A tryptophan carried on a loop is the landmark of this site on a DUF3830 family protein from Clostridia. Around it lie an arginine, further loops and a helix bearing a second tryptophan. The binder is an 85-residue minibinder. All structures and outcomes here are computed by modelling, and none is measured.

Target: MNKIKIMFERGGELTVDLNDRAPETVKRVLEILPLTSTVMHTRWCGREVSMGISTRKFPPLENHTNIVSKFDVTYWRNWEDPRAMPESPAAEAIALYYGPELLRYHDGLIRVNVIGRVRWEQEELLEEIGERIWKRGVEEVRVERI

Starting binder: GKITVTTEDATVVLDVDDADSESEKDAIKEALGGKDVYILWQRPVPPEDNDNIINQAIMIDDDGDKYYVTVKLDGDDKVITVEKQ

The two are predicted to dock like this:
């Protein structure tokens, strides 16, 4: 089973078990590791933190949902949204959820590929990281394959 | 500390210790006279580089009106400014 770790600037390291239900997405994420990025709290969209990434080739919708659970790790991109900011370097994102959420957009529901989960044993750390990013702002992260 | 949400017409204040992302959103809605708003786009901002601004967003309401929203740290306080475009 593929695993990654996410190391946060203000301390703490999350382990993510990647699933086999999103194989193209997982492949394209693993290809770009190791990486550094900036994680923000995805404000007003639930208990979500997200980082921008840049895959070499966009994955298709795969193992997707508009309802996420705590511990989920997801991949999102602009799935044909004409209102995307063309100059944004974060046309793609990896998100971590420290609580459940229904993903919504103005005109409908947002779809994400579920690619893995943070280990349930790290629940308290996941919550601390999410809360401190909401409270203190962005953190630099490093992502590596284990 | 306090979270202060300011629009052209209103100010809403929350206690940081009792707040979260959803109560911030509720405060934005209240400051806009009860309008439902949705994220159109948002991005991270490193606070050291940008007057302690930690997030910038464009929100849109059901009428299609857009709002530029910033979140700024001010010591233990947060200031959220909502400006209709």
């Amino acid at each position: 089973m593929n695993k990654i770790k996410i190391m946060f600037e203000r301390g703490g390291e999350l382990t993510v078990d990647l699933n086999d239900r999103a194989p193209e997405t997982v492949k394209r994420v693993l290809e770009i590791l190791p990486l550094t990025s900036t994680v923000m709290h995805t404000r007003w969209c639930g208990r979500e933190v997200s980082m921008g990434i840049s895959t070499r080739k966009f994955p298709p919708l795969e193992n997707h949902t508009n309802i996420v659970s705590k511990f989920d790790v997801t991949y999102w991109r602009n799935w044909e949204d004409p209102r995307a900011m063309p100059e944004s370097p974060a046309a793609e994102a990896i998100a971590l959820y420290y609580g459940p959420e229904l993903l919504r957009y103005h005109d409908g529901l947002i779809r994400v590929n579920v690619i893995g989960r943070v280990r349930w044993e790290q629940e308290e750390l996941l919550e601390e990281i999410g809360e401190r990013i909401w409270k203190r702002g962005v953190e630099e992260v490093r992502v590596e394959r284990i | 500390g306090k979270i202060t949400v300011t629009t052209e017409d209103a100010t809403v204040v929350l206690d940081v210790d009792d707040a979260d992302s959803e109560s911030e959103k509720d405060a934005i809605k209240e400051a806009l006279g009860g309008k439902d708003v949705y994220i159109l786009w948002q991005r991270p901002v490193p606070p050291e580089d940008n007057d302690n601004i930690i997030n910038q967003a464009i929100m849109i309401d059901d009428d299609g009106d857009k709002y530029y929203v910033t979140v700024k740290l001010d010591g233990d306080d947060k200031v959220i400014t909502v400006e209709k475009q």

In the starting model, the target's loop tryptophan, W44, is surrounded by the binder's K25, I28, I39, M59, V69 and V71. The binder's E24 reaches both target W44 and the helical W134, and forms a salt bridge with target R43. Each mutant is compared with its parent, the best design so far. Substitutions are always in the binder.

## Mutant 1

In L40→F + D62→K + L73→Q, the original L40 packs on target Y105, D62 grazes target H106, and L73 rests on target R136. Applied to the parent, these substitutions are predicted to disfavor binding strongly. No reliable pose emerges, so the effects of added bulk, reversed charge and added polarity cannot be separated.

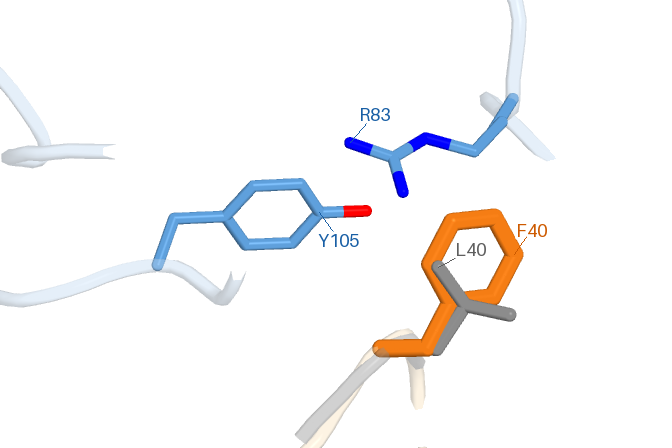
L40→F laid onto the parent's pose, with the old side chain gray, the new one orange, and target R83 and Y105 blue. Each close-up shows one of several predicted models, with close polar atoms joined by dashes; the text counts only contacts that most of the models share.

## Mutant 2

S21→W + L40→W replaces a first-helix serine, hydrogen-bonded to the backbone of target W44, and the leucine against target Y105. Modelled with the target, this mutant is seemingly a much weaker binder. Its placement is uncertain; either large indole ring might crowd the interface.

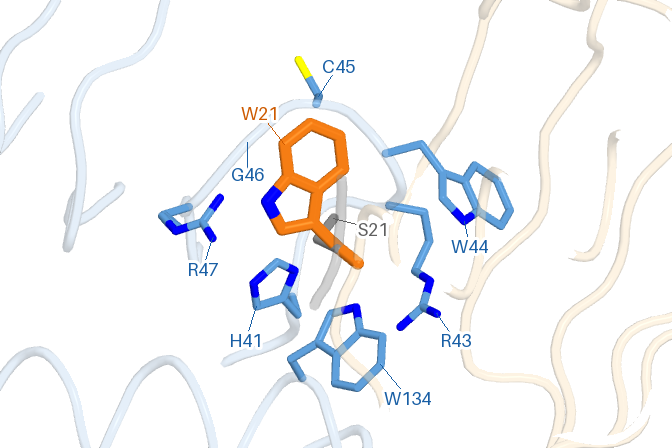
S21→W with target H41, R43 to R47 and W134.

## Mutant 3

A19→V + I54→Y alters a loop alanine touching target W134 and a strand isoleucine touching target G137. As a result, predicted affinity falls sharply. The model finds no convincing pose. Both side chains grow, perhaps beyond the room available.

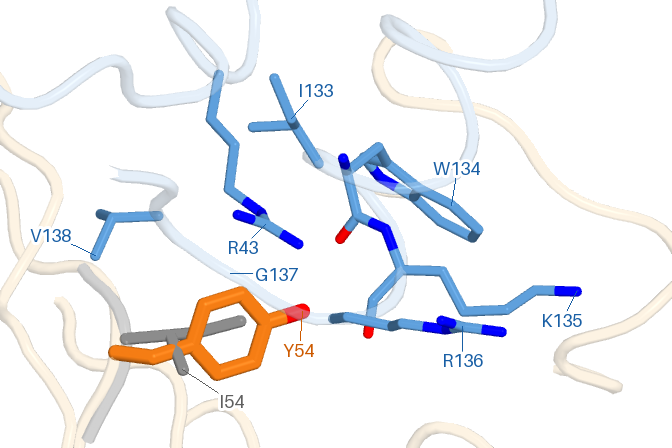
I54→Y laid onto the parent's pose, near target R43 and I133 to V138.

## Mutant 4

P47→Q + I60→N + L73→Q changes a proline at the fringe of target V138, an isoleucine on target H106 and the leucine on target R136. This mutant's interface is predicted to bind worse. N60 has no steady partner, while Q47 and Q73 only brush the target. Despite some new packing elsewhere, the binder's A19 and E24 lose their respective packing and hydrogen bond with target W134. Trading hydrophobic side chains for amides plausibly loosens the fit.

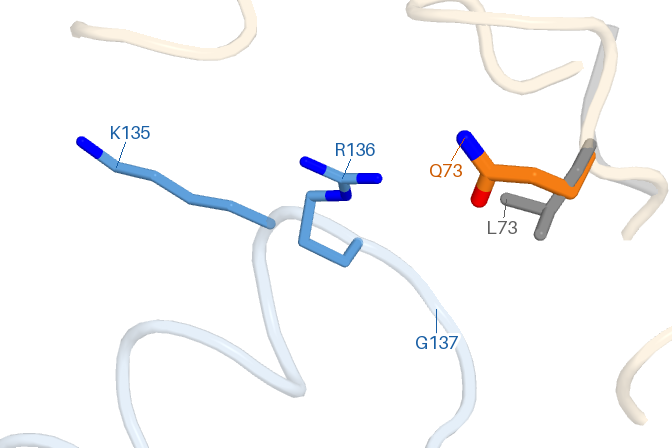
L73→Q beside target K135, R136 and G137, with the parent laid onto the new pose.

## Mutant 5

S21→M + E24→L + L40→N removes the serine's bond to target W44, the leucine's packing on target Y105, and the glutamate that links target R43, W44 and W134. The combination is expected to disfavor binding heavily. No dependable pose remains. E24→L is a natural suspect, since leucine forms neither salt bridges nor side-chain hydrogen bonds, but it is not tested alone.

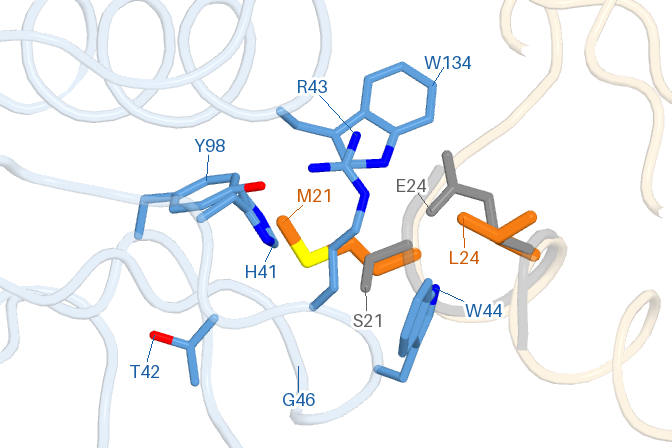
S21→M and E24→L laid onto the parent's pose, near target R43, W44 and W134.

## Mutant 6

W41→G strips the side chain from a third-strand tryptophan that packs on target M85. The modelled mutant is seemingly a stronger binder, and becomes the parent. G41 itself hardly touches the target, but the neighboring L40 now packs on target P86 and E87 and makes a backbone-to-backbone hydrogen bond with E87. The tryptophan probably held this target loop away from the binder's strand.

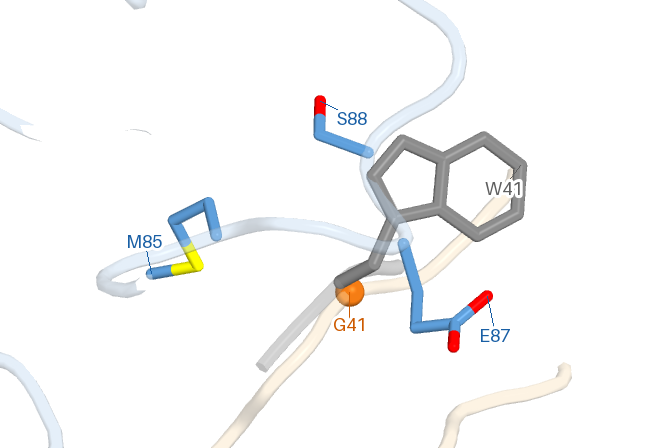
W41→G with target M85, E87 and S88.

## Mutant 7

I54→V + D61→N shortens the isoleucine on target R136 and G137 and neutralizes an aspartate at the edge of target H106. Computed affinity drops steeply. V54 keeps only G137, N61 has no stable contact, and the binder shifts, taking I3 and A19 off target W134. Together with mutant 3, this suggests a close fit at position 54, though neither mutant isolates it.

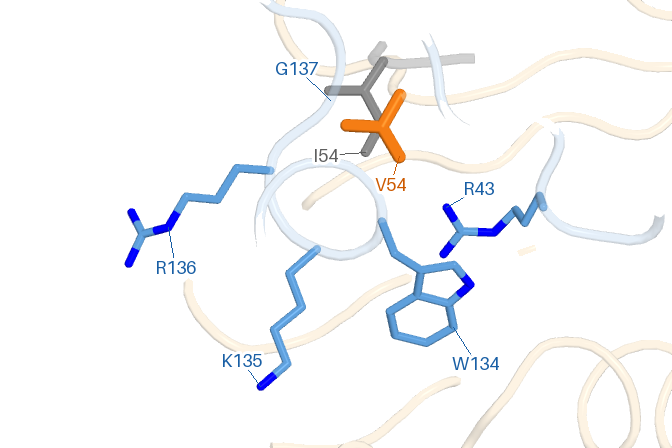
I54→V with target R43 and W134 to G137.

## Mutant 8

In S21→E + K25→M + I60→L, the original serine and lysine both hydrogen-bond to the backbone of target W44, and the isoleucine packs on target H106. The interface is predicted to bind far worse, with no trustworthy pose. Methionine removes the lysine's repulsion from target R104, but also its ability to donate a hydrogen bond, which may matter more.

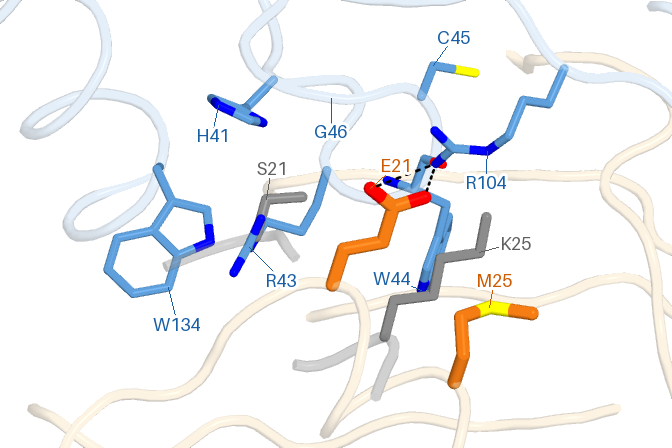
S21→E and K25→M near target W44, R104 and W134.

## Mutant 9

I58→F + V71→M enlarges two strand residues, the isoleucine on target E87 and the valine on target R43 and W44. Applied to the parent, the pair is predicted to disfavor binding markedly. M71 keeps the valine's partners, but F58 merely skims target A84, and the binder moves, losing packing on target W134. The extra volume may force that displacement.

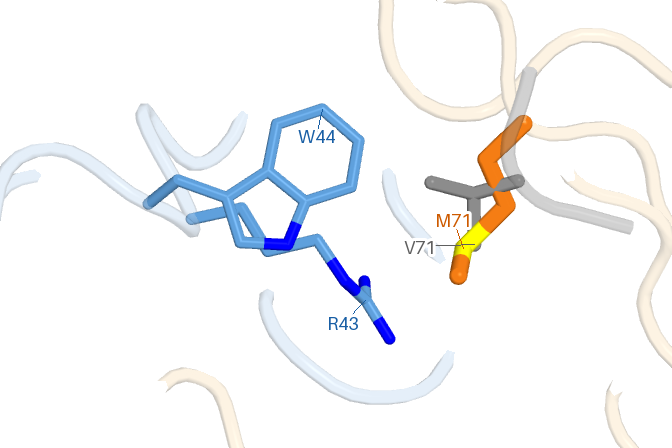
V71→M with target R43 and W44.

## Mutant 10

K25→M + R43→Q + V69→K changes the lysine and valine flanking target W44, along with the binder's own R43, which lies on target P89. In the model, this mutant appears to be a far weaker binder. It has no well-defined pose. A charge at position 69 would plausibly suit the hydrophobic surroundings of W44 poorly.

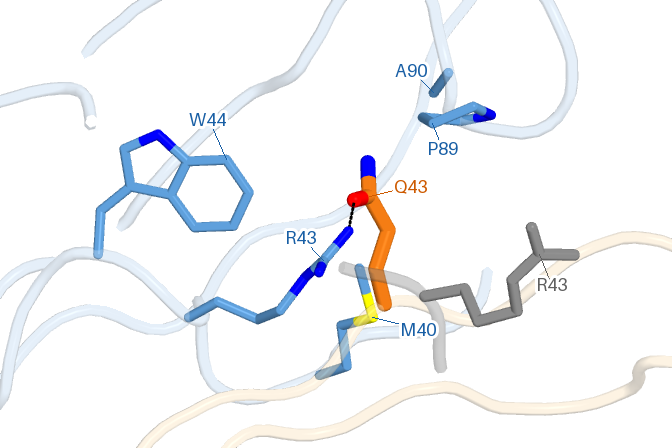
Binder R43→Q with target M40, R43, W44, P89 and A90.

## Mutant 11

S21→P removes the hydroxyl that bonds to the backbone of target W44. Predicted affinity holds, and the parent is retained. P21 packs on target H41, R47 and W134, apparently offsetting that bond and the lost contacts of binder A19 and E22. The serine is therefore dispensable. Compact proline suits the start of a helix, whereas the longer tryptophan, methionine and glutamate may not fit here, although each came with other substitutions.

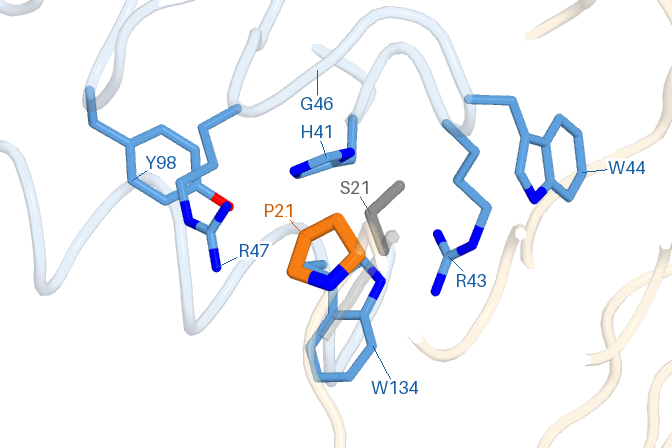
S21→P among target residues including H41, W44, R47 and W134.

## Mutant 12

V69→L adds one carbon to a fifth-strand valine packed on target W44. The resulting interface is computed to bind much worse. L69 loses W44 and only grazes target R43, while the binder's S21 and E24 lose their hydrogen bonds to W44. Hydrophobicity alone is evidently insufficient: the position seems to need valine's short, branched shape, which the earlier lysine also lacks.

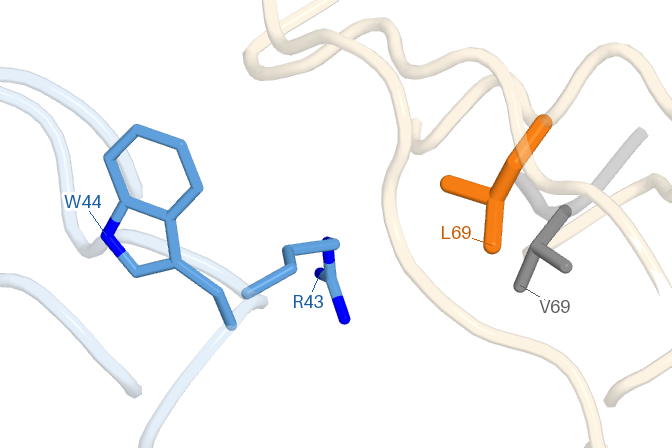
V69→L with target R43 and W44.

## Mutant 13

I3→G deletes a first-strand side chain that packs on target W134. This substitution is predicted to disfavor binding severely. G3 makes no lasting contact, and the binder settles differently, with V16 on target K135 and S21 moving from target W44 to W134. The isoleucine likely helps fix the pose, and glycine may also destabilize the strand.

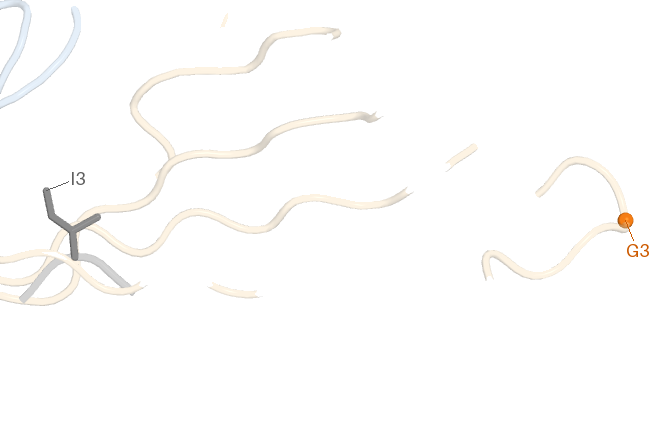
I3→G, with the parent laid onto the new pose and no target residue close enough to draw.

## Mutant 14

A57→L + L73→D replaces an alanine just within reach of target W44 and the leucine on target R136. The modelled mutant is seemingly a much poorer binder. No credible pose shows whether D73 could pair with the arginine. Leucine at 57 may crowd W44, or aspartate may sacrifice useful hydrophobic packing, as glutamine may have done earlier.

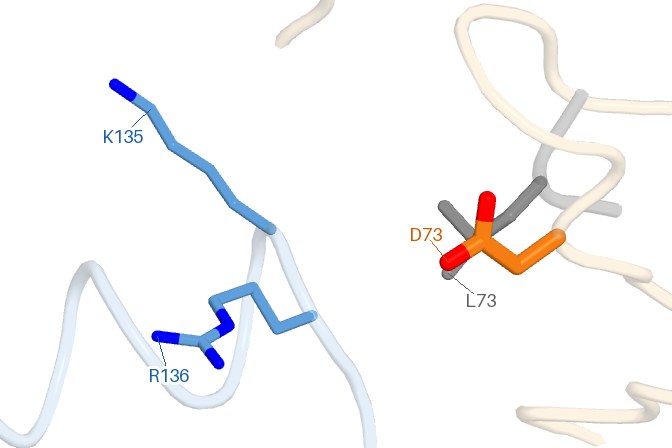
L73→D with target K135 and R136.

## Mutant 15

I3→V + D20→S trims the isoleucine on target W134 and replaces a loop aspartate lightly touching target R47 and W134. As a result, expected affinity decreases greatly. V3 has no steady contact, S20 only brushes W134, and binder A19 leaves that ring. Valine may be too short to reach it, though the lost charge could also contribute.

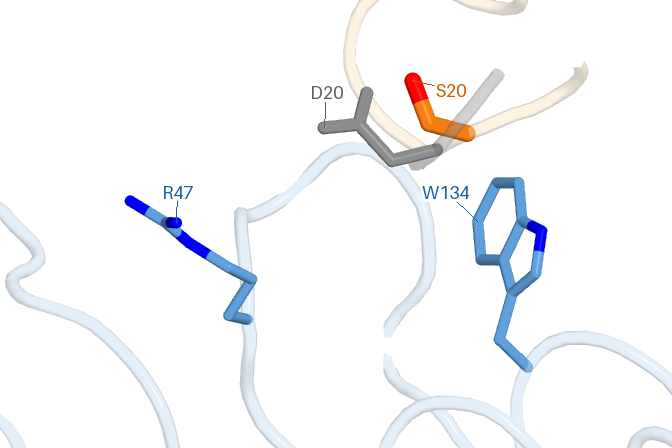
D20→S with target R47 and W134.

## Mutant 16

I3→S puts a small polar residue in place of the isoleucine against target W134. This interface is predicted to bind far worse. S3 finds no stable partner, binder A19 loses W134, and S21 and E22 lose their bonds to the backbone of target W44 and G46. Glycine, valine and serine all point to a need for isoleucine's hydrophobic reach.

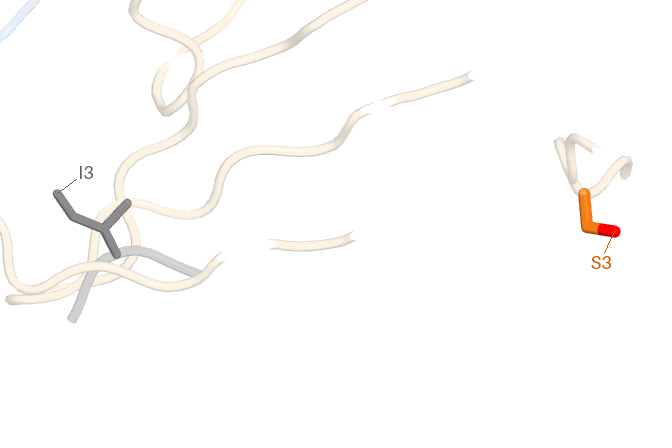
I3→S, with the parent laid onto the new pose and no target residue near enough to show.

## Mutant 17

S21→P + R43→Y + I58→T changes the serine bonded to target W44, the binder arginine on target P89 and the isoleucine on target E87. Applied to the parent, the set is predicted to favor binding, and it is carried forward. P21 packs as in mutant 11, Y43 lies on P89, and T58 hydrogen-bonds to E87. Because proline alone was neutral, the gain probably involves the other two. An aromatic ring suits a proline surface, and a hydroxyl, unlike isoleucine or phenylalanine, can donate a hydrogen bond to a carboxylate.

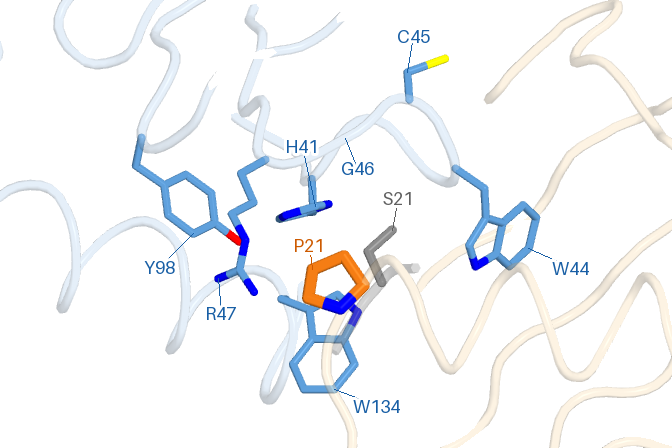
S21→P with target H41, W44 to R47, Y98 and W134.

## Mutant 18

I39→V + P44→G shrinks two third-strand residues, the isoleucine on target W44 and M85 and the proline on target M40. Modelled in the complex, the mutant is seemingly a stronger binder, and it is kept. V39 retains both partners and adds target C45. G44 makes little contact, but binder P46 now packs on target V138, and T58 packs on target E87. Less bulk and a freer backbone may let the strand settle, though neither substitution can be credited alone.

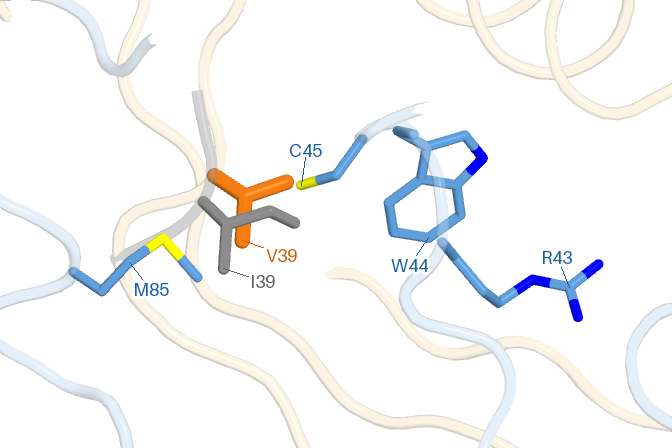
I39→V with target R43, W44, C45 and M85.

## What the target wants

The best design is mutant 18, which carries S21→P + I39→V + W41→G + R43→Y + P44→G + I58→T. It is predicted to bind far better than the start, with a confidently modelled interface.

Final binder: GKITVTTEDATVVLDVDDADPESEKDAIKEALGGKDVYVLGQYGVPPEDNDNIINQATMIDDDGDKYYVTVKLDGDDKVITVEKQ

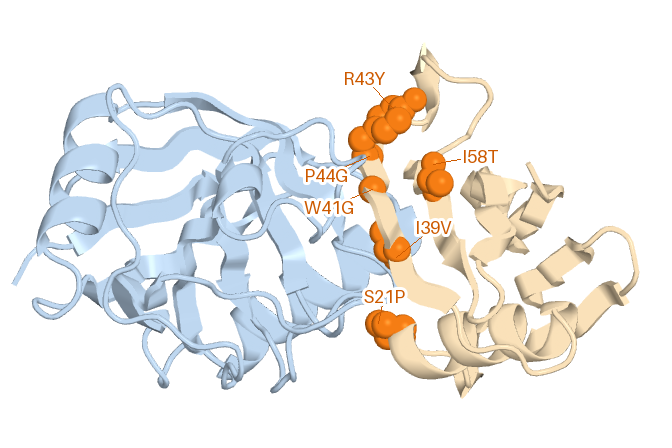
The final complex, with the target pale blue, the binder pale orange and side chains that differ from the start as orange spheres.

The predictions favor a close-fitting enclosure for target W44, built from binder K25, I28, V39, M59, V69 and V71, with valine at 69 in particular. Target W134 is best met by isoleucine at 3, with a compact residue such as proline tolerated at 21. Binder E24 ties both tryptophans to target R43, and Q42 and N55 hydrogen-bond to the target's backbone.

Along the target's M85 to P89 loop, the models favor glycine at binder position 41, which lets L40 approach E87. Threonine at 58 and tyrosine at 43 are favored as part of a set, as are valine at 39 and glycine at 44. The hydrophobic I54, I60 and L73 of the binder cover the edges.

The clearest things to avoid are a shorter side chain at 3, leucine at 69 and tryptophan at 41. On weaker evidence from combined substitutions, the predictions also disfavor long side chains at 21, loss of the polar groups at 24 and 25, added bulk around target W44, and polar replacements at 60 and 73.